# An antibody Fv against ribosomal protein bS6

The target is small ribosomal subunit protein bS6 from Dehalococcoidia: MAVESVEGLKRTKKTKDKETKAKEDNKQRDFEMVLIIDPEAEGEKFNTILDNVNKLISGLGGEVSGVEQWGKRKLAYPIKGLTEGNYVLTRLKMEPSMNKELEVKLKISEDVIRHLLIKLTD

The starting Fv, with VH and VL each numbered sequentially: VH: EVQLVESGGGLVQPGGSLRLSCAASGFTFSTSTMNWVRQAPGKGLEWVSYILSSGKFLYYADSVKGRFTISRDNAKNSLYLQMNSLRAEDTAVYYCARKRSGSPGSPSENYVDYWGQGTLVTVSS VL: DIVMTQSPLSLPVTPGEPASISCRSSQSLLDAFGKNRLDWYLQKPGQSPQLLIYLASNRFSGVPDRFSGSGSGTDFTLKISRVEAEDVGVYYCMQNYSDPTFGQGTRLEIK

This is the structural model for those sequences.
Amino acid sequence: MAVESVEGLKRTKKTKDKETKAKEDNKQRDFEMVLIIDPEAEGEKFNTILDNVNKLISGLGGEVSGVEQWGKRKLAYPIKGLTEGNYVLTRLKMEPSMNKELEVKLKISEDVIRHLLIKLTD
Amino acid sequence: EVQLVESGGGLVQPGGSLRLSCAASGFTFSTSTMNWVRQAPGKGLEWVSYILSSGKFLYYADSVKGRFTISRDNAKNSLYLQMNSLRAEDTAVYYCARKRSGSPGSPSENYVDYWGQGTLVTVSS
Amino acid sequence: DIVMTQSPLSLPVTPGEPASISCRSSQSLLDAFGKNRLDWYLQKPGQSPQLLIYLASNRFSGVPDRFSGSGSGTDFTLKISRVEAEDVGVYYCMQNYSDPTFGQGTRLEIK
Repeated sequence: MAVESVEGLKRTKKTKDKETKAKEDNKQRDFEMVLIIDPEAEGEKFNTILDNVNKLISGLGGEVSGVEQWGKRKLAYPIKGLTEGNYVLTRLKMEPSMNKELEVKLKISEDVIRHLLIKLTD
Repeated sequence: EVQLVESGGGLVQPGGSLRLSCAASGFTFSTSTMNWVRQAPGKGLEWVSYILSSGKFLYYADSVKGRFTISRDNAKNSLYLQMNSLRAEDTAVYYCARKRSGSPGSPSENYVDYWGQGTLVTVSS
Repeated sequence: DIVMTQSPLSLPVTPGEPASISCRSSQSLLDAFGKNRLDWYLQKPGQSPQLLIYLASNRFSGVPDRFSGSGSGTDFTLKISRVEAEDVGVYYCMQNYSDPTFGQGTRLEIK
């Protein structure tokens, strides 16, 4: 009936704001990330470090779509007294709203010396 | 079918410039690492440059650093090599090549698997 | 840069006989996942290079099983169990441990 009502009115303004935020947060985008990992990490230790990064991405609703091992390389500048690191490229899909949380959690990691996260554009 | 087609080669004088293009099809270009590799006439292969999917991570061999610029346009499925301050030793066939990415289950399976036919650059006075 | 050294540089072979090509690197190619980052390519006359073997020992799709790769660390070998006429060309090893570098090439010819 025509008595739809006070609930309908309240819904118009509040729902619009919520839907706008949901639209902005719903889209997953492609990213690529360069990880520089402890040069002394090998074998199972290295696998565990990378697995923890993959789990972190999954826990934020993301998905790892590609990985490229680039080996041990010299750093352009010493980082934490290190002159080299293990370079890993990770391609992932993730909502851009999760970028800051991912970067904060990676910065806390003792095993990831440095990371650089770049959003892919069409 | 993966296809890579280079173009833009030709004759140029020392100190000149030339821009190479590589048109890609048959795979997802926008998520692939791409490479330029060259071969001087009668000589072996020399890696020149690579560029990651974003176009923000670049690398060059010391022999071309500062003179060559690699770039990509993911909307056009195209890879480019801008070559400036060309020298006689830059004379070569230039190949475009794709690098396959590994997966979380096979992270080390990244290798260059497909090559274009090449385009000849001749730097001569 | 990692220097890759191939031997022999010229390899004449009678059809039906085996062939072996050596590749040595100036440093270990063993990556943090325990894989040897060494790939083999064949460039047939007038053609672009084609991948034969990746990660030292894995045959790429469509490569005949007469091709095999082996080795670890700094010493690697490509073997052809029975050379055929279509195997003529130049064979390159390439390290993919860091920024890629190639061996000098081994020219295989039928004799």

Every structure and every effect of a mutation described here is inferred from computer predictions rather than measured.

## CDR-L3 and the VH contacts with the sheet

If you make VL Y97→V, predicted binding to the target goes up. In CDR-L3 the tyrosine rests against target K72, whereas valine only grazes target G71. Losing a contact hardly explains a gain, though the ring may be awkward to accommodate here. This variant becomes the current lead.

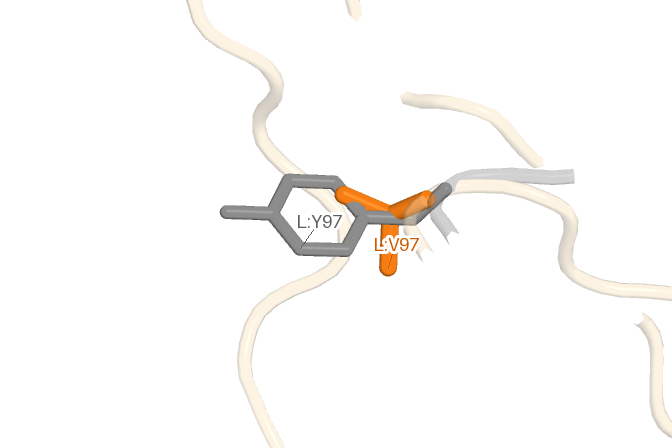
VL Y97→V, with the old binder laid onto the new pose; close-ups show old side chains in gray, new ones in orange and target residues in blue, though none is near enough here. Dashes in these pictures mark polar contacts in a single prediction; a bond that most other predictions lack is treated as absent in the text.

VH T33→V with VH G102→R is predicted to be strongly unfavorable. In the current lead, VH T33 in CDR-H1 hydrogen-bonds to target E68 and R91, and VH G102 in CDR-H3 pairs backbone to backbone with target V67. Valine lacks the hydroxyl, and arginine adds bulk close to a target strand. Either could be responsible, and the variant has no reliable pose to inspect.

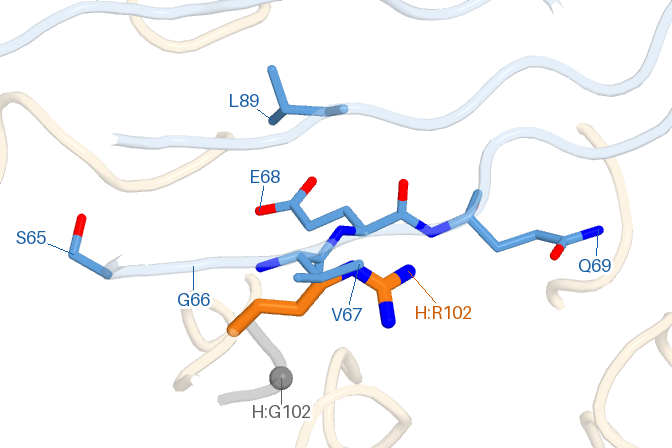
VH G102→R, laid onto the earlier pose, with target S65 to Q69 and L89.

After VH L52→N, the modelled interface is about as stable as before. This CDR-H2 leucine lies against target E32, W70 and L89. Asparagine keeps the W70 contact and hydrogen-bonds to E32. Nearby, VH T33 and VH S53 lose their bonds to target R91, and VH S53 its backbone bond to E32, while VL R37 gains one to target Q69. The changes seem to cancel, and the leucine stays.

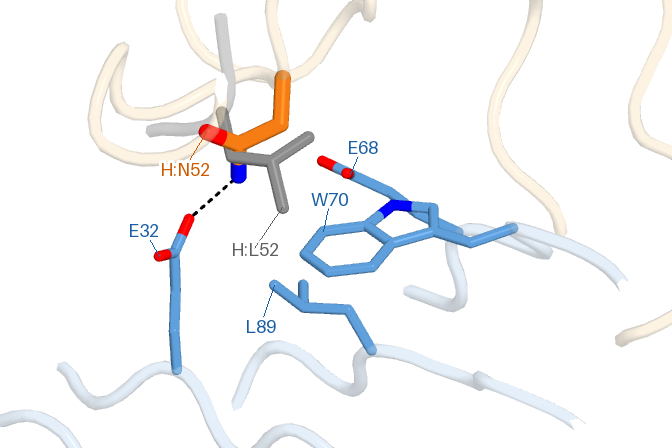
VH L52→N with target E32, E68, W70 and L89.

Make VH S30→D and VH Y50→N together, and predicted binding falls sharply. VH position 30 only brushes target L120 with either side chain. The clearer change is in CDR-H2, where the tyrosine hydrogen-bonds to target R73 and the shorter asparagine holds no lasting contact. I suspect that loss of reach, but this step cannot separate the two.

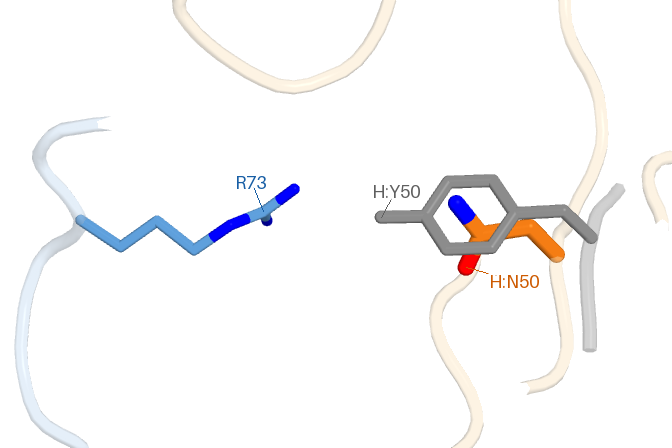
VH Y50→N with target R73.

VH G102→R with VL V97→L comes out unfavorable in the prediction. The arginine gives up the backbone pairing with target V67 and merely skims S65, while the leucine, like the valine, stays marginal. The pose shifts, with VH K99 gaining a salt bridge to target E68 as VH T31, T33 and S53 each lose a hydrogen bond. Disturbed strand pairing is a plausible cause, though two residues change.

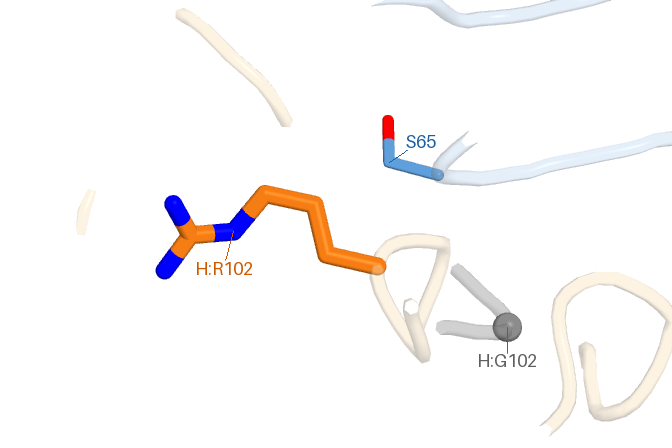
VH G102→R with target S65, the old binder laid onto the new pose.

## CDR-H1, the CDR-H3 tip and their neighbors

With VH T31→I and VH L58→I, the predicted interface is about as stable as before. VH position 31 bonds to target R91 through its backbone, which isoleucine does just as well. VH position 58 loses only a faint contact with target E4 and S5. Neither mutation is kept.

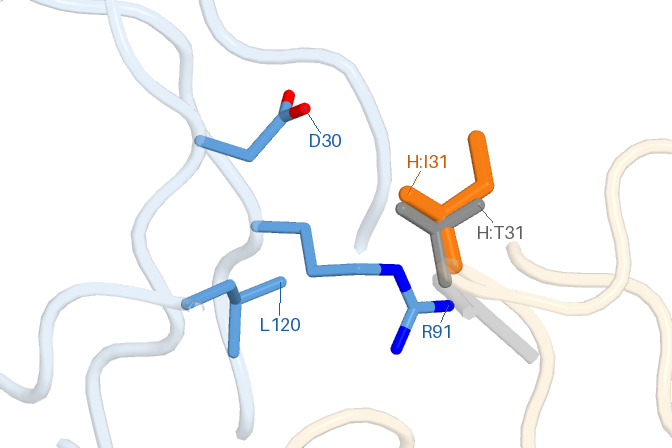
VH T31→I with target D30, R91 and L120.

If you combine VH T31→Q and VH P107→M, binding is expected to go up. Glutamine keeps the backbone bond to target R91 and reaches out to hydrogen-bond with target D30. In CDR-H3, methionine retains proline's contact with target V67 and extends to L50 on the helix, a natural partner for a long nonpolar side chain. VL F33 also picks up target N47. Either mutation could account for the gain, and both join VL V97 in the current lead.

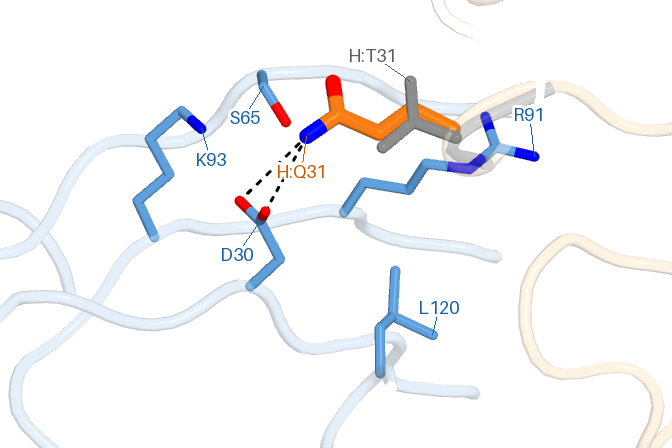
VH T31→Q with target D30, S65, R91, K93 and L120.

VH S53→P is computed to be unfavorable. This CDR-H2 serine bonds to target E32 through its backbone, hydrogen-bonds to R91 and touches L120. Proline has neither an amide hydrogen nor a hydroxyl, and only leans on R91. Similar bonds disappear with VH L52→N at no net cost, so the trouble may be that proline offers no replacement and also constrains the loop.

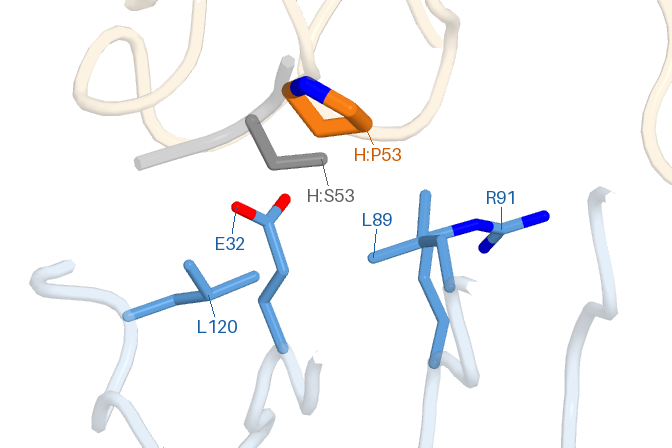
VH S53→P with target E32, L89, R91 and L120.

The interface after VH S32→F and VH G102→N is predicted to be far less stable. The serine barely reaches target R91, and the glycine supplies the pairing with target V67. Both replacements add bulk, but with no trustworthy pose I cannot say which is harder to fit.

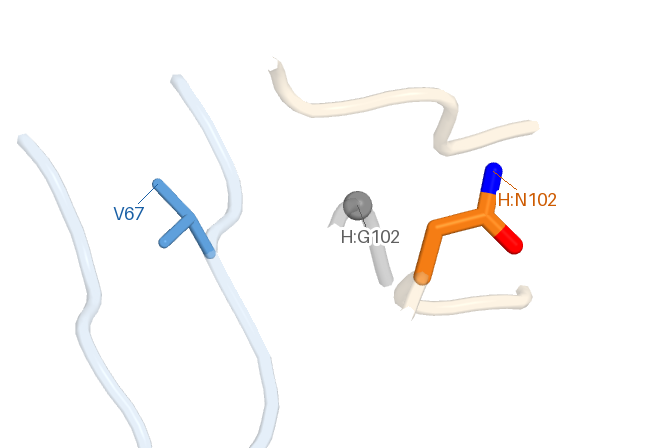
VH G102→N with target V67.

Introduce VH L52→Y with VL V97→F, and predicted binding goes down. Tyrosine keeps the leucine's three partners and adds target E68, while phenylalanine only grazes target G71. VH S53 loses its backbone bond to target E32, and VH F57 trades target L116 for L89. The tyrosine may crowd CDR-H2, or a ring at VL position 97 may undo the earlier gain.

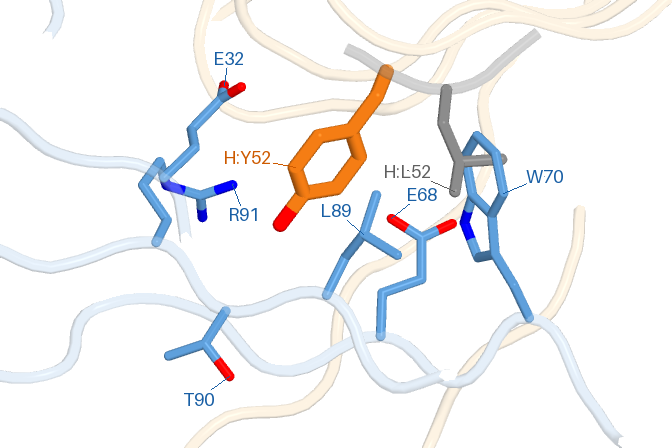
VH L52→Y with target E32, E68, W70, L89, T90 and R91.

## CDR-L1 at the helix, and the polar contacts on the sheet

VL F33→Y is unfavorable in the model. This CDR-L1 ring sits against target F46, N47 and L50 on the helix and Q69 on the sheet. Tyrosine keeps them all and adds a hydrogen bond to Q69, so the contacts do not explain the loss. Perhaps that bond fails to repay the cost of taking the hydroxyl out of water.

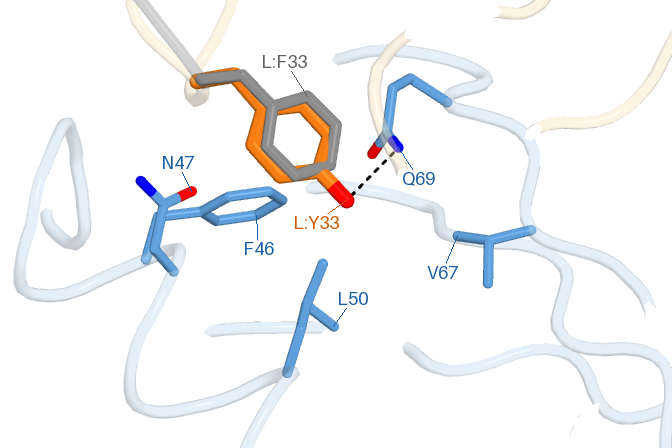
VL F33→Y with target F46, N47, L50, V67 and Q69.

After VH S54→D and VL R37→S, the modelled interface is less stable. VH S54 bonds to target E32 through both backbone and side chain. Aspartate loses those bonds and puts one negative charge beside another, and VH L52 and VH S53 also lose contacts with E32. The VL mutation removes only a glancing contact with target Q69, so repulsion is the likelier, though unproven, cause.

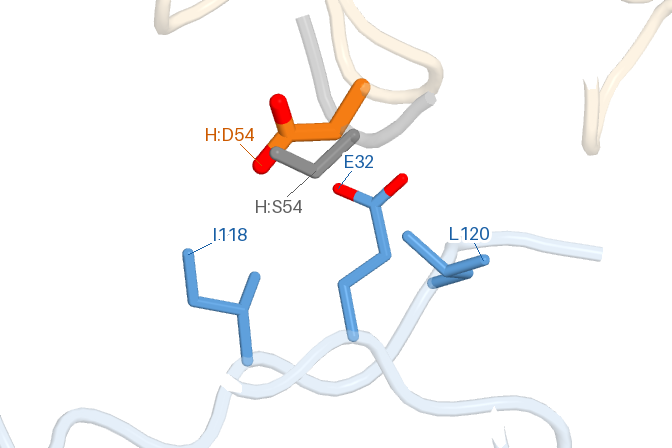
VH S54→D with target E32, I118 and L120.

If you make VH T33→S, predicted binding drops. Threonine bridges target E68 and R91 and rests on W70. Serine keeps only the E68 bond, and VH S53 lets go of R91 too. Threonine's methyl group probably both fills space and helps aim the hydroxyl.

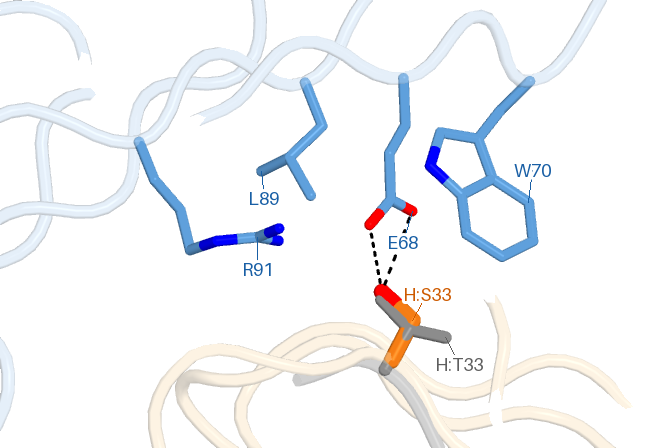
VH T33→S with target E68, W70, L89 and R91.

VH Y59→R with VH G102→S is predicted to be strongly unfavorable. The CDR-H2 tyrosine barely meets target R73, and arginine brings a like charge close to it. Serine preserves the pairing with target V67 and adds another bond to its backbone, but neighboring VH S101 loses its contact with target G66 and its bond to E68. Repulsion, a disturbed CDR-H3 or both could be at work.

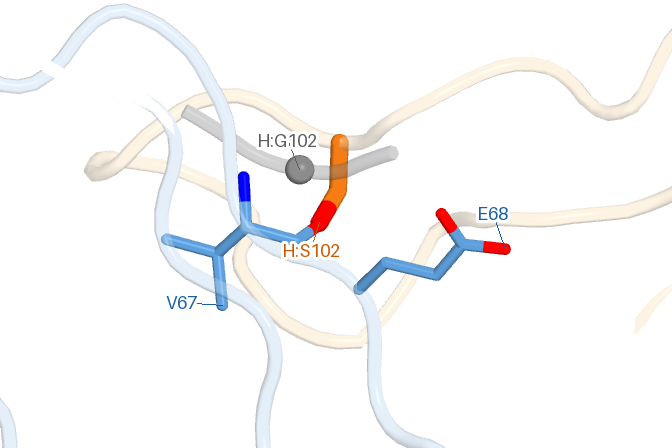
VH G102→S with target V67 and E68.

## Nonpolar packing in CDR-H2 and CDR-H3

With VH L52→R and VH F57→N, the interface is expected to be far less stable. In the current lead, the leucine covers target W70 and L89, and the phenylalanine covers target V34, L116 and I118. The variant has no dependable pose. Putting a charged and a polar side chain over this nonpolar surface probably costs much of the packing, though the share of each is unknown.

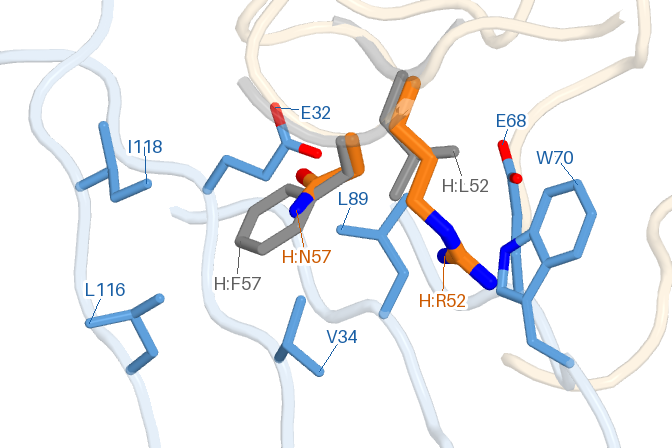
VH L52→R and VH F57→N, laid onto the earlier pose, with target E32, V34, E68, W70, L89, L116 and I118.

Make VH L52→V and VL R37→F, and predicted binding stays about where it is. Valine reaches the same three target residues as leucine, and phenylalanine settles against target Q69. VH N110 gains bonds to the backbone of target V67 and Q69, while VH S101 loses its bond to E68 and VH F57 slips off L116. The exchange looks even, and the current lead stands.

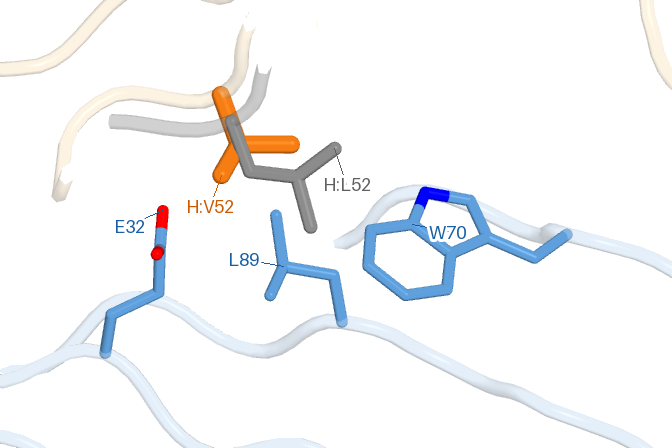
VH L52→V with target E32, W70 and L89.

VH M107→G is computed to be strongly unfavorable. The packing against target L50 and V67 disappears, and new backbone-mediated bonds to target Q69, from the glycine and VL A32, do not compensate. Glycine may also loosen the loop. This single mutation argues for a nonpolar side chain here, but does not tell us how much methionine adds over proline.

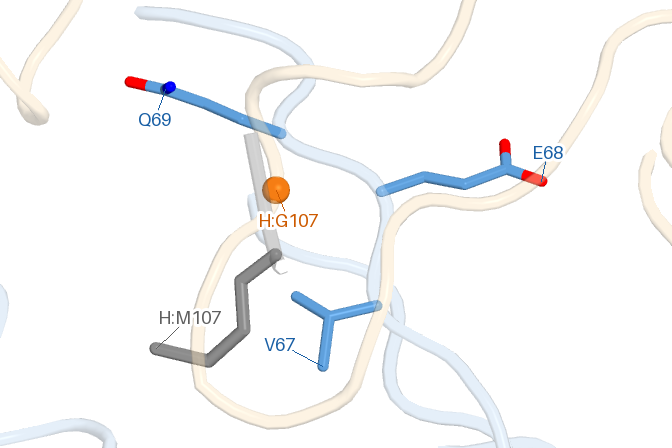
VH M107→G with target V67, E68 and Q69, the old binder laid onto the new pose.

## What bS6 wants from a binder

The best design carries VL Y97→V, VH T31→Q and VH P107→M, and its predicted interface is confident and much better than the starting one: VH: EVQLVESGGGLVQPGGSLRLSCAASGFTFSQSTMNWVRQAPGKGLEWVSYILSSGKFLYYADSVKGRFTISRDNAKNSLYLQMNSLRAEDTAVYYCARKRSGSPGSMSENYVDYWGQGTLVTVSS VL: DIVMTQSPLSLPVTPGEPASISCRSSQSLLDAFGKNRLDWYLQKPGQSPQLLIYLASNRFSGVPDRFSGSGSGTDFTLKISRVEAEDVGVYYCMQNVSDPTFGQGTRLEIK

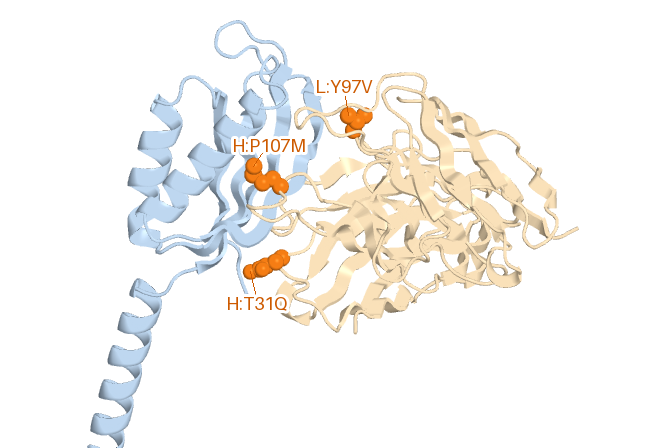
The final complex, with the target pale blue, the binder pale orange and side chains that differ from the start as orange spheres.

The predictions favor nonpolar cover in two places. Where the target's helix meets its sheet, they favor methionine at VH 107 and phenylalanine over tyrosine at VL 33. On the sheet, VH F57 covers target V34, L116 and I118, beside a modest side chain at VH 52. Leucine and asparagine do comparably there, as does valine in a paired step, while variants with tyrosine or arginine fare worse.

Around target E32, E68 and R91, the predictions favor small, neutral hydrogen-bonding residues, namely VH T33, S53 and S54, with VH Q31 reaching target D30. VH Y50 and VL D99 hold target R73, and compact valine is preferred to tyrosine at VL 97. Glycine is the safest choice at VH 102, against target V67, since every variant replacing it does worse, although each carries a second mutation.

The predictions discourage proline at VH 53, trimming VH 33 or VH 107 and, on evidence from paired mutations, an acid beside target E32 or a base beside R73. An extra hydrogen bond is not by itself a reason to expect tighter binding.